Side-Chain Changes in a Minibinder Designed Against Glutaredoxin

The target is a glutaredoxin from Bacilli.

Target sequence: MENNILYYSDVCPDTKSFLNELNRLEVRFKSVNITESISNLKEFLAVRDNEAVFNDKKETNQVGIPVLVTEDKEYLFDGEQLRNKFDN

Starting binder sequence: SFLEALLSSPRFHEVLKDFAEVRLGTSDEEVLEENAEGTKSLIRRRFPRGATPDSIYRFVMQFPGVNRNFPASLLRRLAEILEEVARAAQ

Structure prediction before any mutation:
Amino acid sequence: MENNILYYSDVCPDTKSFLNELNRLEVRFKSVNITESISNLKEFLAVRDNEAVFNDKKETNQVGIPVLVTEDKEYLFDGEQLRNKFDN
Amino acid sequence: SFLEALLSSPRFHEVLKDFAEVRLGTSDEEVLEENAEGTKSLIRRRFPRGATPDSIYRFVMQFPGVNRNFPASLLRRLAEILEEVARAAQ
Repeated sequence: MENNILYYSDVCPDTKSFLNELNRLEVRFKSVNITESISNLKEFLAVRDNEAVFNDKKETNQVGIPVLVTEDKEYLFDGEQLRNKFDN
Repeated sequence: SFLEALLSSPRFHEVLKDFAEVRLGTSDEEVLEENAEGTKSLIRRRFPRGATPDSIYRFVMQFPGVNRNFPASLLRRLAEILEEVARAAQ
């Protein structure tokens, strides 16, 4: 079973297009809404705080969502990255 | 109660001012103070029978301007304060 995890916020407009692309590519994933609970926020921040790929987000006051964390620990932030990983 | 402890917390007041500074794009101390007090009044009206850390968190996260471009350090501080106050109110 795939253990991809989507970290997102339901108030972020980029989330809708990101989700549409994930569904089109038939990617299976667990969803974590970081605005739903403190526990969900802490789960995401633990990932964010420990990965250098987020360093640019930290420097520009961006939370770093939406992001798909793949089972093999890739961090995908937009539709192009999703297509590069999962197309075909 | 958790809610009364929270609304009396200077640390909660200060994080609300910092949220307002980012959301409103101003450093005007009087505006920030008034916004923080107004937010606490909204919370008191919204949760007349009490609140939990998660319910306050969800309420604050719905404010305009709290989105992907918001400082994660402020989100972290809010969560920490809510949990600390909840523990102290036990």

All structures and changes in binding described here are computed, not measured.

The first step makes S27D and Y57F, and the prediction is enhanced affinity. Binder position 57, in helix 4, lies against the target's Thr35, Ser37, Ile38 and Leu41. Phenylalanine keeps this packing but gives up the tyrosine's hydrogen bond to the backbone of target Ile34, which suggests that the ring matters more than the hydroxyl. Loop position 27 stays clear of the target. The contacts do not explain the gain, and both changes enter the parent, the best design so far.

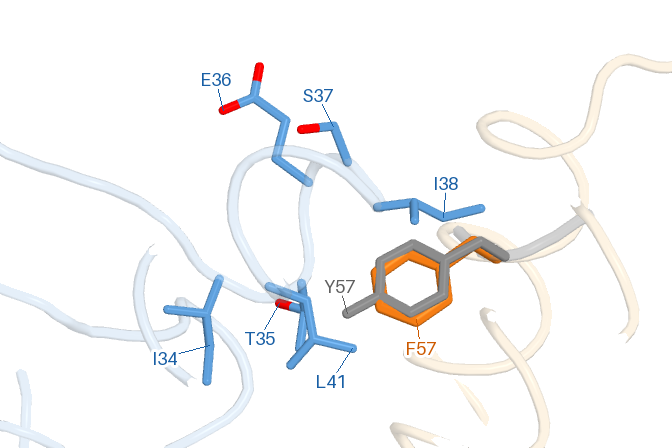
Y57F beside target Ile34 to Ile38 and Leu41, with the old side chain gray, the new one orange and target residues blue. In every panel, a dashed line is a polar contact in that particular model; a bond that most other predictions lack is treated as absent in the text.

With Q62L and A72W installed, the binder is predicted to be inferior to the parent. Binder position 62 only grazes target Val11 either way. In helix 5, Trp72 presses against the target's Arg48, Asn61 and Val63, where alanine made little contact. Binder Arg58 finds new partners, and Arg68 loses its backbone hydrogen bond to target Val63, so the bulky indole may be displacing the binder.

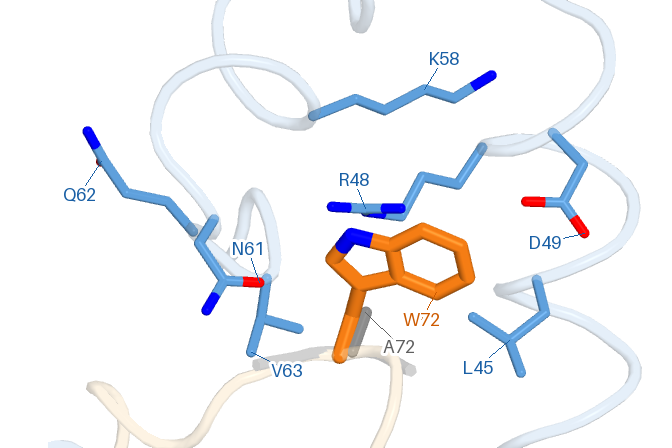
A72W among target residues including Arg48, Asn61 and Val63.

For D54P, M61F, R68K and L82Q, the computed result is far weaker binding, with no reliable placement on the target. In the parent, Asp54 hydrogen-bonds to the backbone of target Ile38, Met61 rests on Thr35, Arg68 pairs with Asp14, and Leu82 lies against Ile38. Proline cannot make the aspartate's bond and may distort helix 4, while glutamine makes a hydrophobic contact polar, but no single cause is isolated.

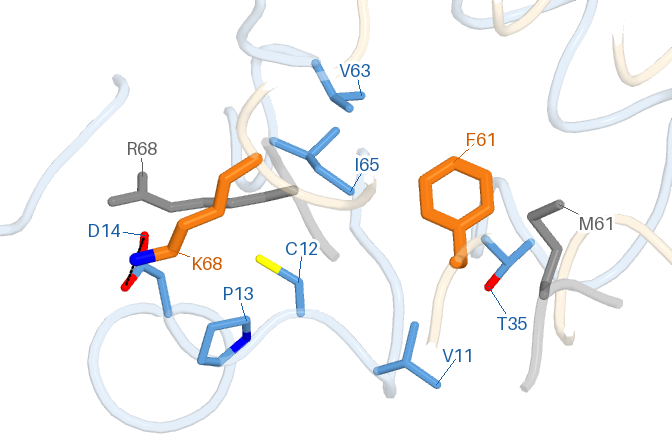
R68K and M61F near target Cys12, Asp14, Thr35 and Val63.

One would expect the next variant, R76Q with A79E, to bind more weakly than the parent. Both positions are in helix 5. Gln76 keeps the contact with target Leu45 but loses the salt bridge to Asp49. Glu79 reaches the target's Ile38, Leu41 and Lys42, while binder Leu75 leaves Leu41. Placing a carboxylate against hydrophobic side chains is plausibly costly, as is losing the ion pair.

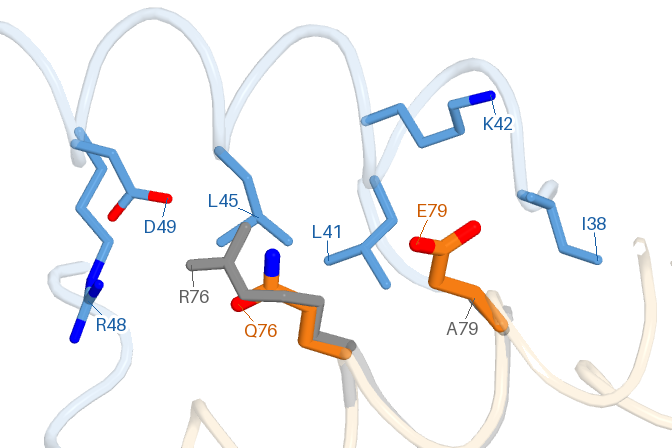
R76Q and A79E facing target Ile38, Leu41, Lys42, Leu45, Arg48 and Asp49.

The binder carrying F57W, R68Y, R76F and A79I roughly matches the parent in predicted binding, and is not retained. Tyr68 trades the salt bridge with target Asp14 for a largely hydrophobic patch formed by Ser9, Val11, Cys12, Ile34, Val63 and Ile65. Trp57 hydrogen-bonds to the target backbone, Phe76 lies against Leu45 and Arg48, and Ile79 covers Ile38 and Leu41. However, the binder's Met61, Leu75 and Leu82 lose contacts, so gains and losses may cancel.

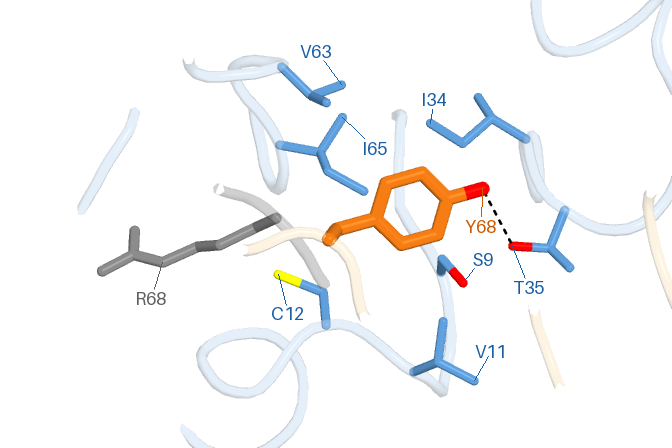
R68Y with target Ser9, Val11, Cys12, Ile34, Thr35, Val63 and Ile65.

Q62D and A79T together are predicted to reduce affinity. Binder Asp62 remains marginal to target Val11, and Thr79 meets target Ile38 as alanine did, though it brings a hydroxyl to a nonpolar surface. The binder's Arg58 loses hold of Glu36, and Arg68 loses its backbone bond to Val63. A small shift of the whole interface may be responsible.

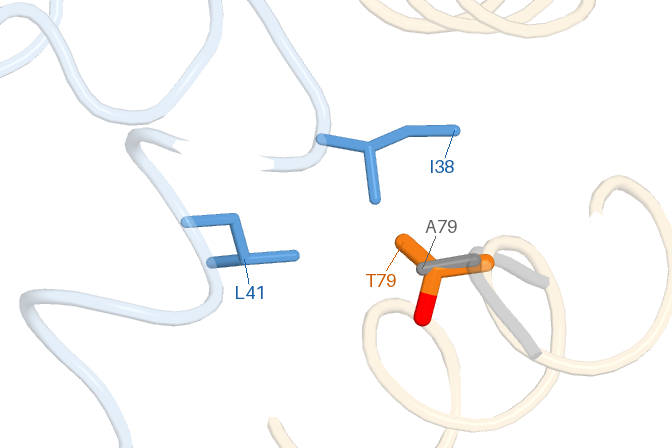
A79T beside target Ile38 and Leu41.

With F57H, Q62A, N69T and R76A in place, the model predicts an inferior binder. His57 keeps the ring's contacts and adds hydrogen bonds to the target backbone at Ile34 and Ser37, while binder positions 62 and 69 stay peripheral. Ala76 cannot reach target Asp49 and only brushes Leu45. The new bonds apparently fail to repay the shortened side chain at 76, or the more polar ring at 57.

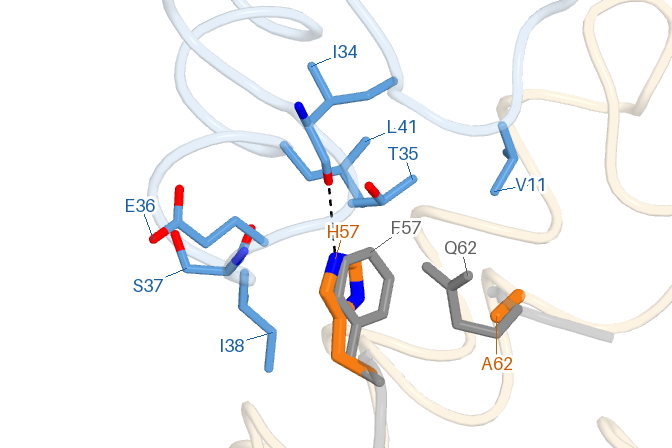
F57H and Q62A near target Val11, Ile34 to Ile38 and Leu41.

Calculation for F57L and R68I gives much weaker binding. Leu57 still meets the target's Ser37 and Ile38 but no longer Thr35 or Leu41, which every aromatic residue tried here reaches. Ile68 loses the salt bridge to target Asp14 and hardly engages Cys12 or Val63. Both side chains seem too short for their sites, and binder Ala79 also parts from Ile38.

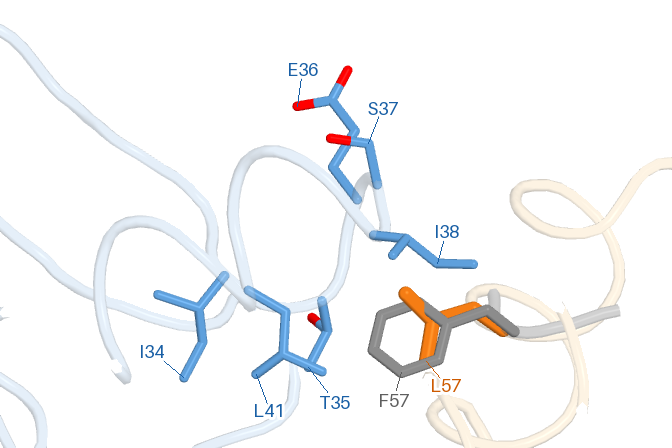
F57L with target Ile34 to Ile38 and Leu41.

The variant with P48A and N69F is expected to bind more tightly than the parent. Binder position 48 lies in a loop off the interface. Where Asn69 only skimmed the target's Asn61 and Gln62, Phe69 settles against Ser9, Val11, Cys12, Val63 and Ile65, much the same patch that Tyr68 found earlier. Binder Arg68 gives up its contacts, while Ala72 and Ser73 hydrogen-bond to target Asn61. Covering this patch with a ring is the likeliest source of the gain, although P48A is not tested separately. Both changes are carried forward.

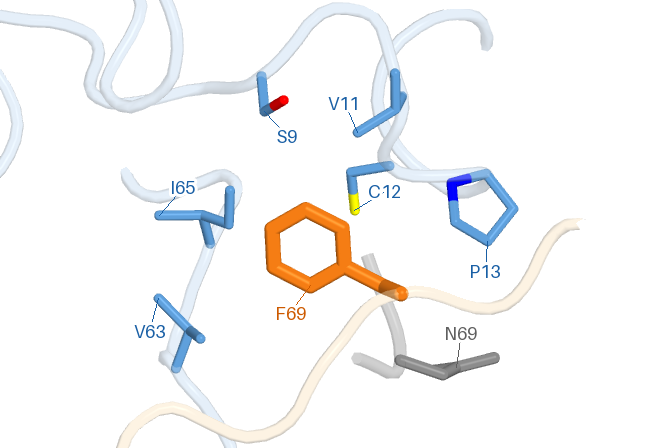
N69F near target Ser9, Val11, Cys12, Pro13, Val63 and Ile65, with the old binder laid onto the new pose.

Carrying A72R and S73N, the binder falls far short of the new parent in predicted binding. Both helix 5 positions disengage, losing their hydrogen bonds to target Asn61, and binder Phe69 comes away from Val11, Cys12 and Val63. Larger side chains here probably prevent the close approach that seats the neighboring ring.

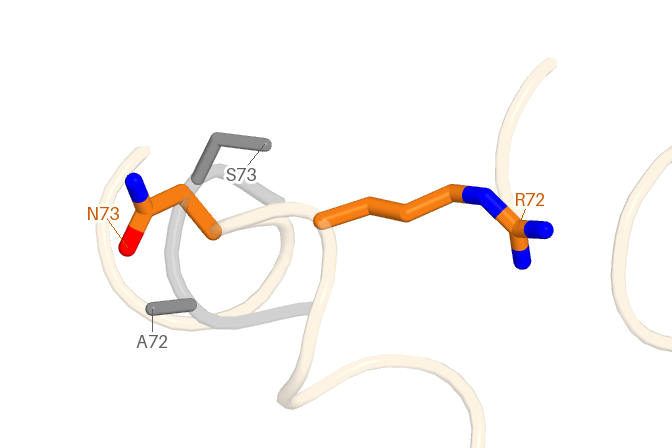
A72R and S73N, with the old binder laid onto the new pose and no target residue near enough to draw.

The prediction for D54G and S73T is a large reduction in affinity. Glycine removes the carboxylate that lay against target Ser37 and accepted a hydrogen bond from the Ile38 backbone, and it may also loosen helix 4. Thr73, although only a methyl group larger than serine, no longer engages target Asn61. Binder Phe69 also loses Val11. Separate parts of the interface suffer together, so neither change can be singled out.

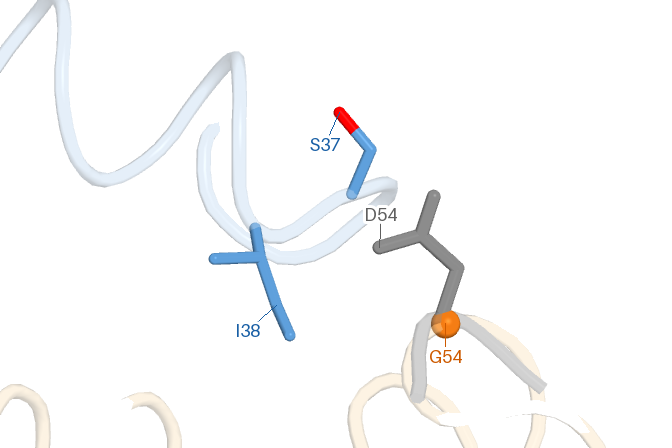
D54G beside target Ser37 and Ile38.

Once R58Q, F70L, S73Y and R76K are installed, the design is modelled as a poorer binder. Gln58 preserves the arginine's contacts with target Glu36, and binder position 70 remains marginal. Tyr73 leans on target Asn61 without hydrogen bonding, and Lys76, despite its charge, does not reproduce the salt bridge to Asp49. Binder Phe69 again leaves Val11, Cys12 and Val63, which may account for much of the loss.

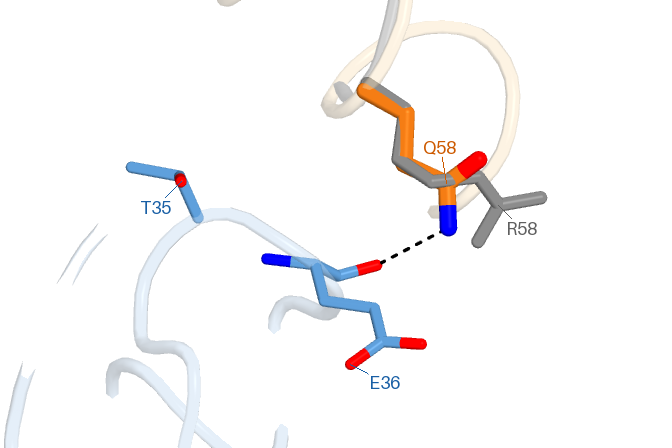
R58Q with target Thr35 and Glu36.

Computed binding for M61F, P71K, A72T and E83M is far weaker. Phe61 keeps the contact with target Thr35, and Lys71 reaches Asn61. Thr72 turns to target Arg48, abandoning Asn61 and Val63, while Met83 keeps Ile38 but forfeits the salt bridge to Lys42. Binder Phe69 loses much of its patch, consistent with limited room at position 72, though the other changes may contribute.

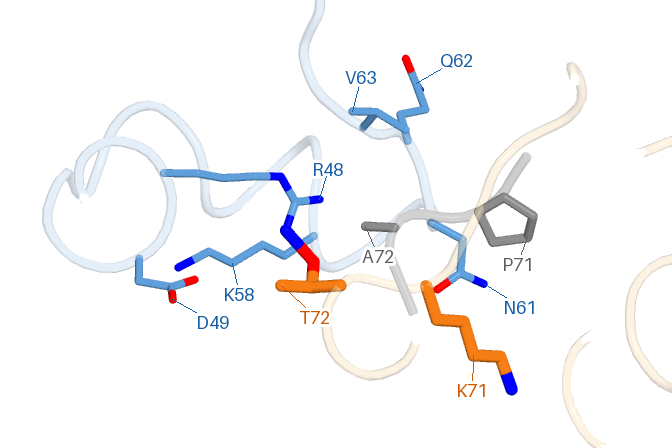
A72T and P71K among target residues including Arg48, Asn61 and Val63.

One would expect a variant with D54Q, R76S, L82D and E83R to bind far more weakly than the parent, and the model finds no dependable arrangement for the complex. The changes remove the aspartate that bonded to the target's Ile38 backbone and the arginine that paired with Asp49. They also put a charge in place of the leucine against Ile38, and a positive residue where glutamate faced Lys42. Any of these could be damaging.

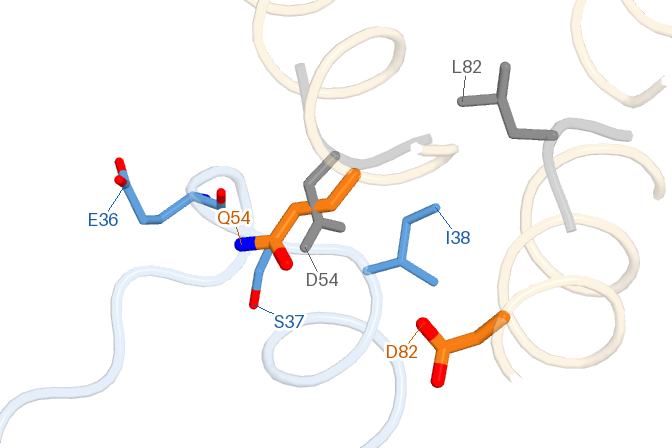
D54Q and L82D near target Glu36, Ser37 and Ile38, with the variant laid onto the earlier design's pose.

The binder bearing K17R, G38E, T39V and V66R outperforms the parent in predicted binding. These binder positions lie in helix 2, helix 3 and a loop, and none makes lasting contact with the target before or after. The contacts therefore offer no explanation. An indirect effect is possible, since replacing a helical glycine often steadies a fold. All four changes are kept.

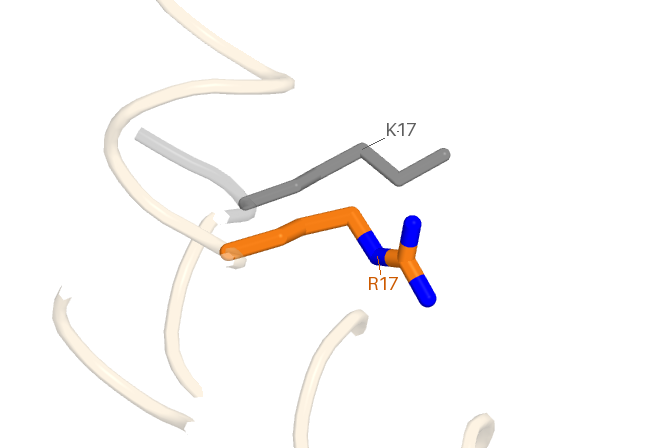
K17R, with no target residue near enough to draw.

F19M and F70P are predicted to be about neutral for affinity, and the parent stands. Binder position 19, in helix 2, is away from the target, and loop position 70 only grazes target Val63 with either residue. The hydrogen bonds from binder Ala72 and Ser73 to target Asn61 disappear at little apparent cost, suggesting that small size matters more at these positions than the bonds do.

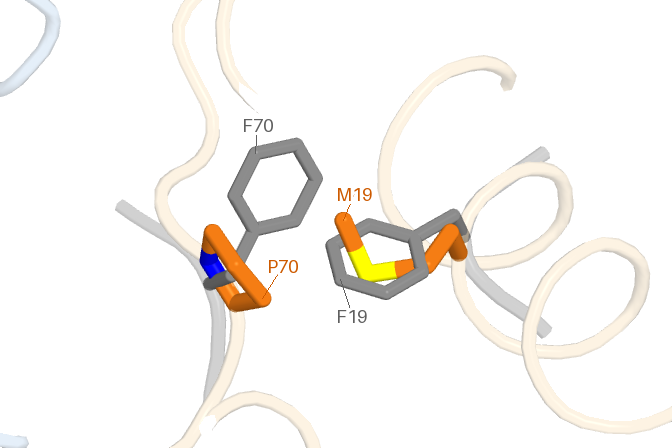
F70P and F19M, with no target residue near enough to draw.

The best design combines K17R, S27D, G38E, T39V, P48A, Y57F, V66R and N69F. It has a confidently modelled interface and is predicted to bind far better than the starting binder.

Final sequence: SFLEALLSSPRFHEVLRDFAEVRLGTDDEEVLEENAEEVKSLIRRRFARGATPDSIFRFVMQFPGRNRFFPASLLRRLAEILEEVARAAQ

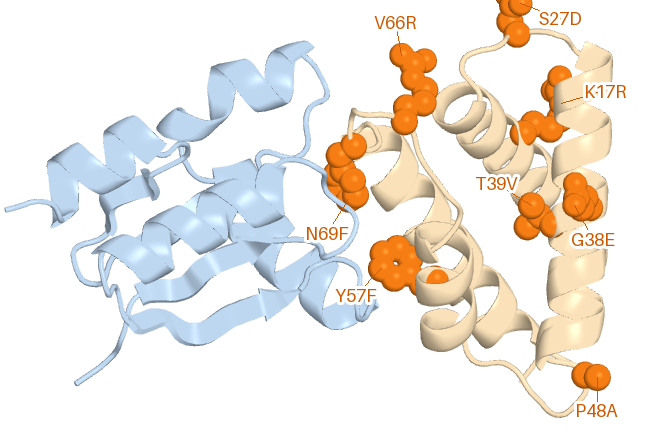
The final complex, with the target pale blue, the binder pale orange and side chains that differ from the start as orange spheres.

For this target, the predictions favor two aromatic anchors: binder Phe57 against the target's Thr35, Ser37, Ile38 and Leu41, and binder Phe69 on the patch around Val11, Cys12, Val63 and Ile65. Nonpolar residues at binder positions 75, 79 and 82 cover target Leu41 and Ile38, with Met61 resting on Thr35. Around these, the favored designs keep Asp54 and Arg58 bonded to the target backbone, Arg76 paired with target Asp49, Glu83 paired with target Lys42, and small residues at 72 and 73 beside target Asn61.

The predictions disfavor a shorter, nonaromatic residue at binder position 57, replacement of Asp54, added bulk at 72 or 73, polar residues at 79 or 82, and loss of Arg76 without compensating packing. Because every step combines changes, these preferences are inferred from patterns across variants and remain unproven for any single residue.